The target was a bacterial GIY-YIG domain-containing protein.

Target sequence: MIKEPKTSFSRWKPAALRDSTTSDDPLFPIPKGFDVSGIYLLARFKNKRERENNKDGQLHLNPNVVYIGESKEITRRLEGSRHEKIREYKKVFNDHSLKCLYFSECHVGWTTSDFQERDSARVRKAYLLYLESKLIWEFAKAYSTLPHLNRK

Starting minibinder sequence: MKKEIKLKEILKNKKAKKIFKKAKKVIKKAYKKHGDGNLLYYLASLKYPDLTVKQVIDAFEEALDILKNFKDEENYKKLKKLVKQFKKV

The two are predicted to dock like this:
Amino acid sequence: MIKEPKTSFSRWKPAALRDSTTSDDPLFPIPKGFDVSGIYLLARFKNKRERENNKDGQLHLNPNVVYIGESKEITRRLEGSRHEKIREYKKVFNDHSLKCLYFSECHVGWTTSDFQERDSARVRKAYLLYLESKLIWEFAKAYSTLPHLNRK
Amino acid sequence: MKKEIKLKEILKNKKAKKIFKKAKKVIKKAYKKHGDGNLLYYLASLKYPDLTVKQVIDAFEEALDILKNFKDEENYKKLKKLVKQFKKV
């Protein structure tokens, strides 16, 4: 049986750290035997005050969050300029250097032992979609609109 | 300490290796207590010897934030002291 993990979001980090066109620093490695699935946030902050305006300490409840997404490989999803939502962000906000773009990661933290269940991949995907939808709903409830880049 | 230096180079120092191992044990205890997915992710990632010192410190600081958010004062104080010691090496 897959355990429901407890989740948290990492500190807001500049998205430019993940842009392979502007950074020479090695990326944080992906651990072997771990499911790197999770939820990520994209936010546009012009200053520290905006970055710290997280309602009840919850990073997805910041009015400057522009995207809430899920991925089976969130570390790789945020790499490089080919990410569709990062491309859309650059165009919409005219921030091609990603100067104001930040990200936060919530790893679900499943291990290979958690994959013992039949259909475990489908169950994990269902949980990611549920969590993504829940966080989007909470944002919309708080601010009466979707995050800007979730308004497909 | 130069943050660009690889973890494996710093761990040649016996004192630094001992501090690093103690810090990982605190994070492991915290994960067993709280079950947080980010704690598990950072714990697993800290096994890679070609991490930079900056990446290791960032992971420790992230773990400290999680422990503070969970109000786990015992593990927070232990890890904070070890991180301070690790930075001095």

All structures and binding effects described here came from computation, and none was measured.

The first variant, N38->G, was predicted to impair binding severely. In the starting design, which served as the initial baseline, N38 sat near the beginning of the binder's third helix and hydrogen-bonded to the backbone of target S8, in a loop, and of target E105 and H107, in a strand. With glycine, the binder could not be placed reliably on the target. An asparagine amide can both donate and accept hydrogen bonds, so removing it probably cost the binder an anchor spanning these two segments.

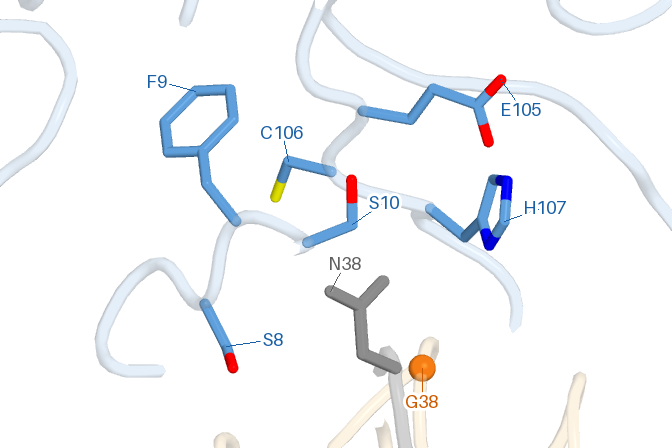
N38->G near target S8, E105 and H107, with the old side chain in gray, the new one in orange and target residues in blue. Dashes in these pictures mark polar contacts in a single prediction; a bond that most other predictions lack is treated as absent in the text.

N38->H was a far poorer predicted binder than the baseline, and it too lacked a dependable pose. Histidine can form hydrogen bonds, but its ring is bulkier than an amide and presents its polar atoms at different angles. Together with the glycine result, this suggested that the target backbone here called for the particular size and geometry of asparagine.

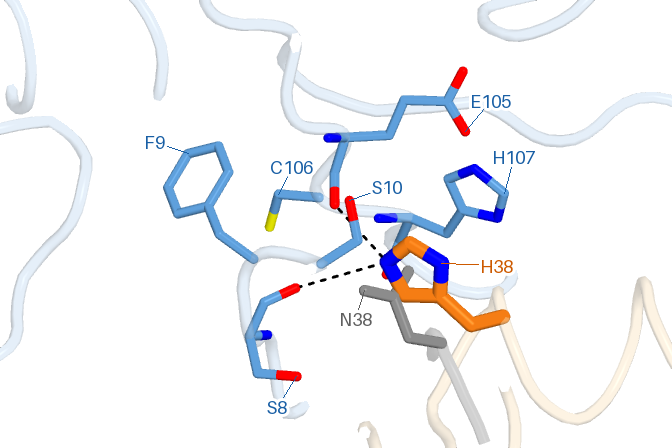
N38->H beside target S8, F9, S10 and the E105 to H107 strand.

With G37->V, the modelled interaction became much weaker. Binder G37, at the very start of the third helix, had shared a backbone-to-backbone hydrogen bond with target K6, whereas the valine variant yielded no trustworthy complex. Glycine permits close approach and unusual backbone angles. A branched side chain may have denied either one, perhaps also displacing the neighboring N38.

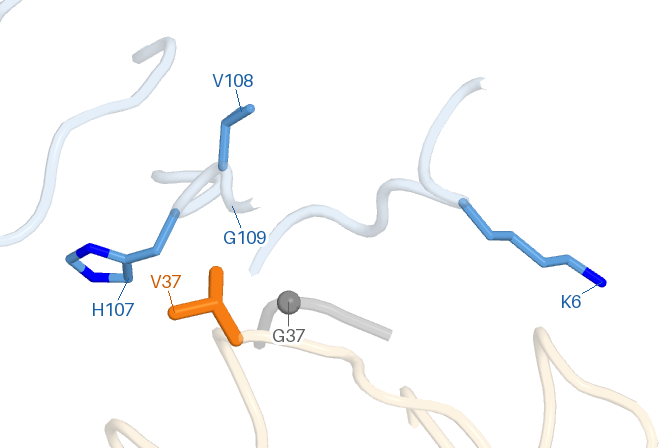
G37->V with target K6, H107, V108 and G109.

Y41->F was predicted to improve binding. From the third helix, the binder's tyrosine had rested against target F28, P31 and H107. Phenylalanine kept these partners and also reached target F34, while binder S45 gained a hydrogen bond to the backbone of target P29. The largely nonpolar surroundings probably suited a ring without a hydroxyl, a group that is costly to bury without a hydrogen-bonding partner. This variant became the baseline.

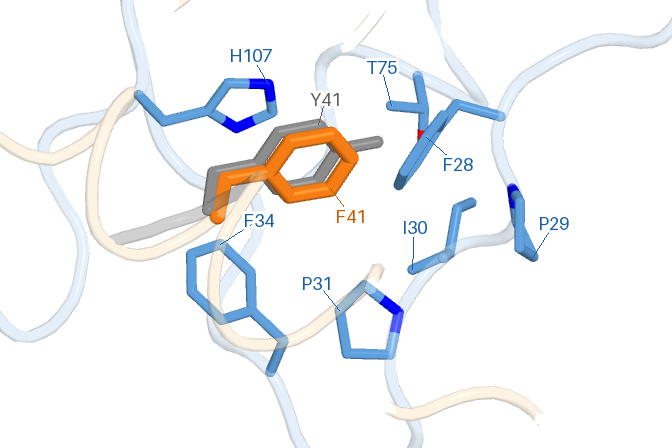
Y41->F among target F28, P29, I30, P31, F34 and H107.

L40->Y ranked far lower than the new baseline. Binder L40, also in the third helix, had lain against target F34, and after the mutation the binding pose was too uncertain to interpret. The longer, more rigid tyrosine may not have fitted the space available to leucine, or its hydroxyl may have been poorly accommodated.

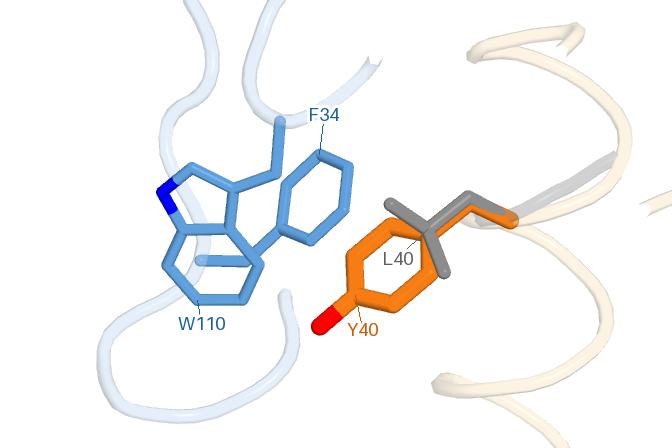
L40->Y, overlaid on the earlier design's pose, near target F34 and W110.

D58->Y was predicted to be deleterious. The aspartate, in the binder's fourth helix, had made no consistent contact with the target, and tyrosine reached target F28. Elsewhere, however, binder S45 lost its hydrogen bond to the backbone of target P29, and binder Y48 lost both its packing against P29 and a hydrogen bond to the backbone of target I30. The added ring seemed to gain its contact at the expense of the fit along the rest of this target loop.

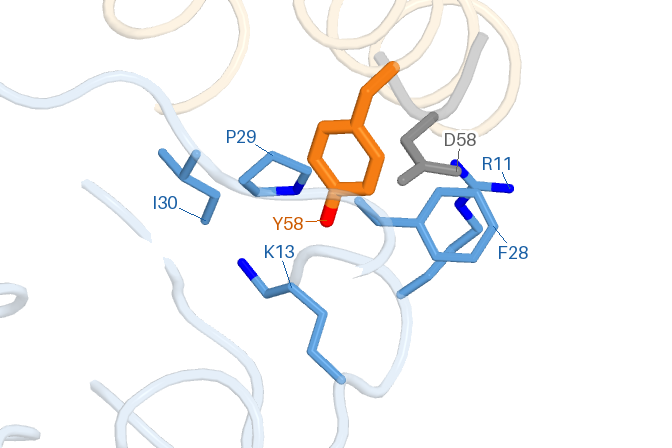
D58->Y with target R11, K13, F28, P29 and I30.

L51->I was a better predicted binder. This residue lay in the loop between the binder's third and fourth helices, and it touched target P29 as either leucine or isoleucine. The differences appeared around it. Binder F41 traded target P31 for I30, A44 gained contact with target F34, and Q55 gained a hydrogen bond to the backbone of target P26, while Y48 let go of target I30 and P31. Moving the side-chain branch closer to the backbone may have reseated the binder, although this mix of gains and losses did not clearly explain the benefit. I51 joined F41 in the baseline.

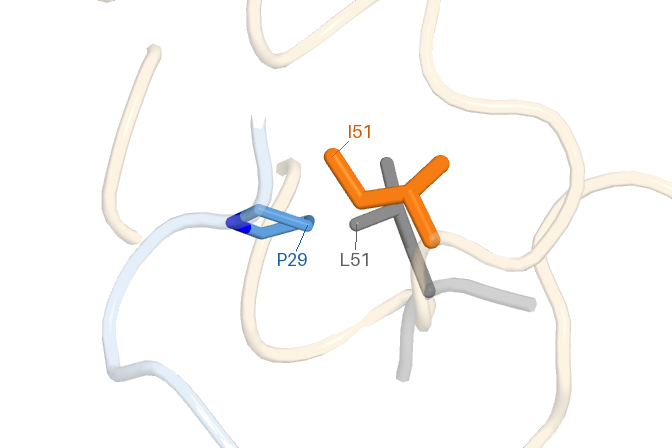
L51->I next to target P29.

F70->H weakened the modelled interaction. Binder F70, in the fourth helix, had leaned on target K6 and S8, and histidine retained only K6. Binder D36 picked up contacts with target K6 and T7, but these evidently did not compensate. The larger, less polar phenyl ring probably covered this stretch of the target better.

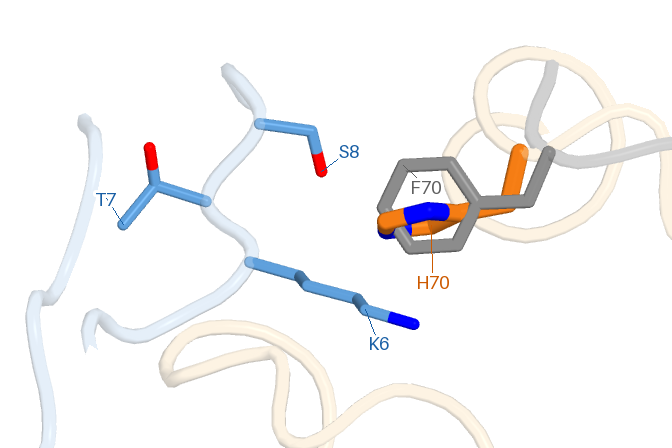
F70->H alongside target K6, T7 and S8.

D58->Y, now introduced into the baseline carrying I51, was predicted to impair binding strongly. In this background, binder D58 already touched target F28, and tyrosine contacted both F28 and K13. Binder Q55 gained packing against target F28, and E62 formed a salt bridge with target R11. Yet I51 came away from target P29, and Q55 lost its hydrogen bond to the backbone of target P26. In both backgrounds, then, tyrosine disturbed the binder's hold around P29, which suggested that its bulk was the problem.

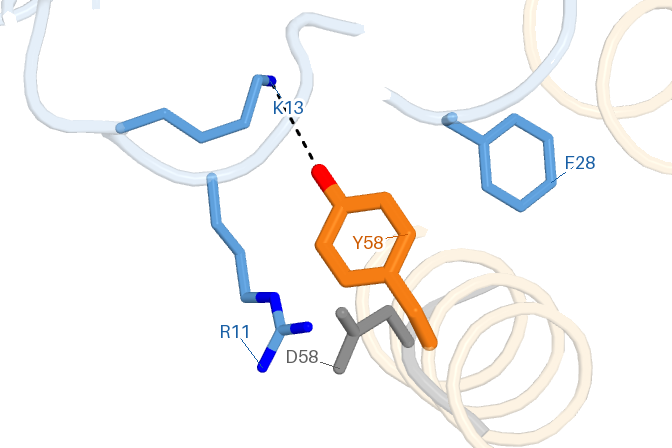
D58->Y near target R11, K13 and F28.

A59->R ranked much lower. The alanine, in the binder's fourth helix, had sat against target F28. Arginine preserved that contact and added a hydrogen bond to the backbone of target L27, but binder S45 and I51 both lost their interactions with target P29, and binder H34 lost a hydrogen bond to target K6. A long, charged side chain in place of a methyl group probably shifted the binder enough to loosen even distant contacts.

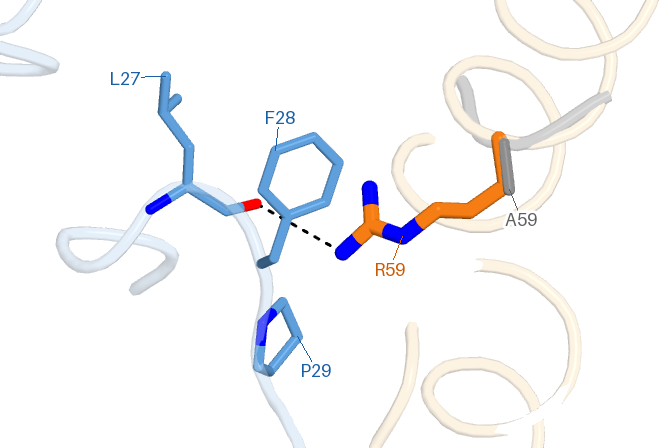
A59->R with target L27, F28 and P29.

E62->Q was a far poorer predicted binder. From the fourth helix, binder E62 had packed against target S10 and R11, hydrogen-bonded to the R11 backbone and formed a salt bridge with target K13. Glutamine kept everything except the salt bridge, and binder Q55 also lost its hydrogen bond to target P26. Because the two side chains are nearly the same shape, the negative charge was the likely difference, as would be expected beside an arginine and a lysine.

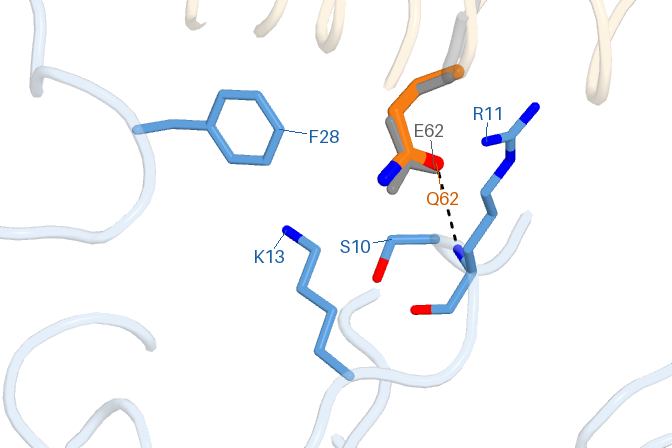
E62->Q facing target S10, R11, K13 and F28.

Q55->F was predicted to impair binding. Binder Q55, early in the fourth helix, had touched target P29 and hydrogen-bonded to the backbone of target P26. Phenylalanine kept the packing but had no polar group for the hydrogen bond. Binder F41 also lost contact with target F28 and I30, and binder H34 lost a hydrogen bond to target K6. Exposed backbone at this edge of the target loop seemed better served by an amide than by a ring.

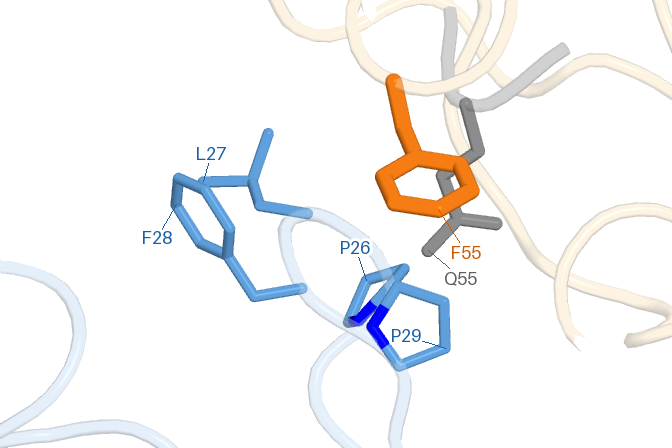
Q55->F beside target P26, L27, F28 and P29.

F41->P made the modelled interaction far weaker. Binder F41 had been nestled among target F28, I30, F34 and H107, and with proline no credible pose emerged. Proline both removed the aromatic ring and took away a backbone hydrogen-bond donor within the helix, so lost packing and helix distortion could each have contributed.

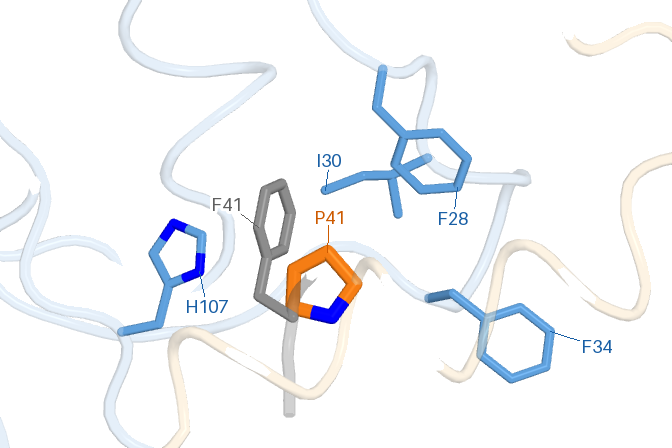
F41->P among target F28, I30, F34 and H107.

Y48->S was predicted to be beneficial. In this baseline, Y48, in the loop after the binder's third helix, contacted only target P29, and serine did the same. Binder Q55 switched its backbone hydrogen bond from target P26 to L27, F70 gained contact with target T7, and F41 lost contact with target I30. The large ring was apparently dispensable by this stage, and a smaller residue may have let the binder settle more easily, though the contacts gave no firm explanation. S48 was carried into the baseline.

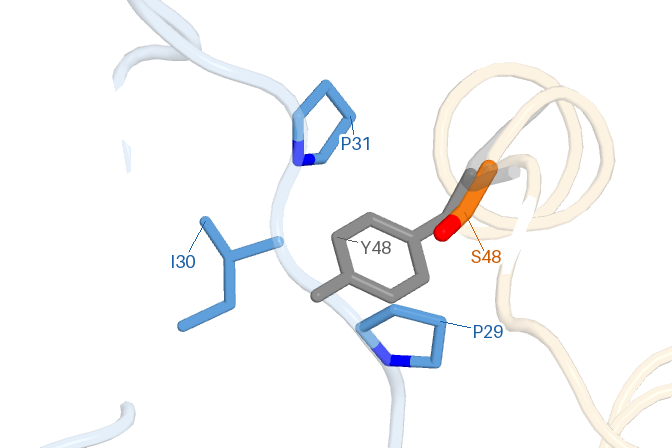
Y48->S near target P29, I30 and P31.

D58->E was predicted to be neutral, so the baseline kept aspartate. Both side chains touched target F28. Binder L40 lost contact with target G109 and A59 with target F28, without an appreciable change in rank. Unlike tyrosine, glutamate preserved the charge and added little bulk, which may be why it was tolerated.

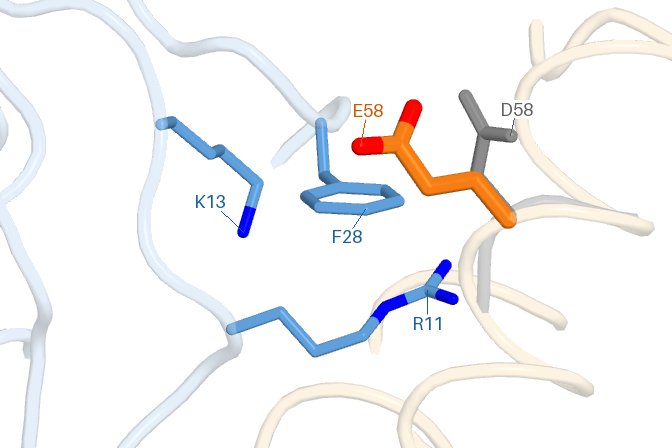
D58->E with target R11, K13 and F28.

The best design overall was Y41->F + L51->I + Y48->S. It ranked far higher than the starting design, and its interface was predicted with confidence.

Final minibinder sequence: MKKEIKLKEILKNKKAKKIFKKAKKVIKKAYKKHGDGNLLFYLASLKSPDITVKQVIDAFEEALDILKNFKDEENYKKLKKLVKQFKKV

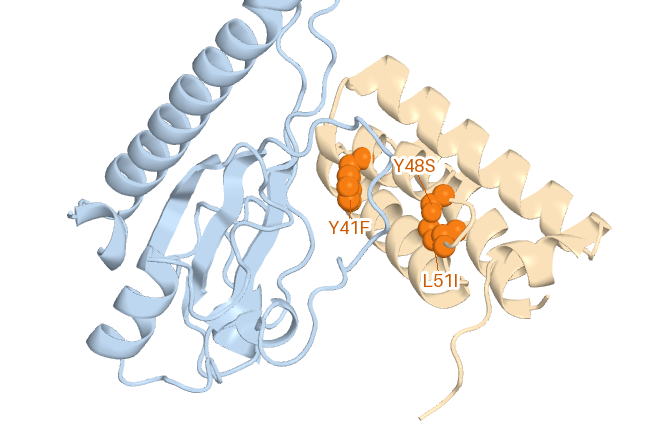
The final complex, with the target in pale blue, the binder in pale orange and side chains that differ from the start as orange spheres.

For this target, the predictions favored precise polar anchoring around target K6, S8 and the E105 to H107 strand, with glycine at binder position 37 and asparagine at 38, and phenylalanine at 70 covering target K6 to S8. Binder H34 and D36 also hydrogen-bonded in this region but were not varied. Opposite target R11 and K13, the predictions favored a negative charge at position 62. Binder E61 and D65 formed salt bridges with R11 as well, although their importance was not tested.

Along the nonpolar surface from target F28 to F34, they favored phenylalanine at binder position 41, leucine at 40, isoleucine at 51, and the small serine and alanine at 48 and 59. Glutamine at 55 reached the target backbone, and either acidic residue served at 58. The changes to avoid were added bulk at 37, 40, 58 or 59, proline at 41, histidine at 70, replacement of the amides at 38 or 55, and loss of the charge at 62. A new contact from a larger side chain was no guarantee of better predicted binding, particularly when it loosened the fit around target P29.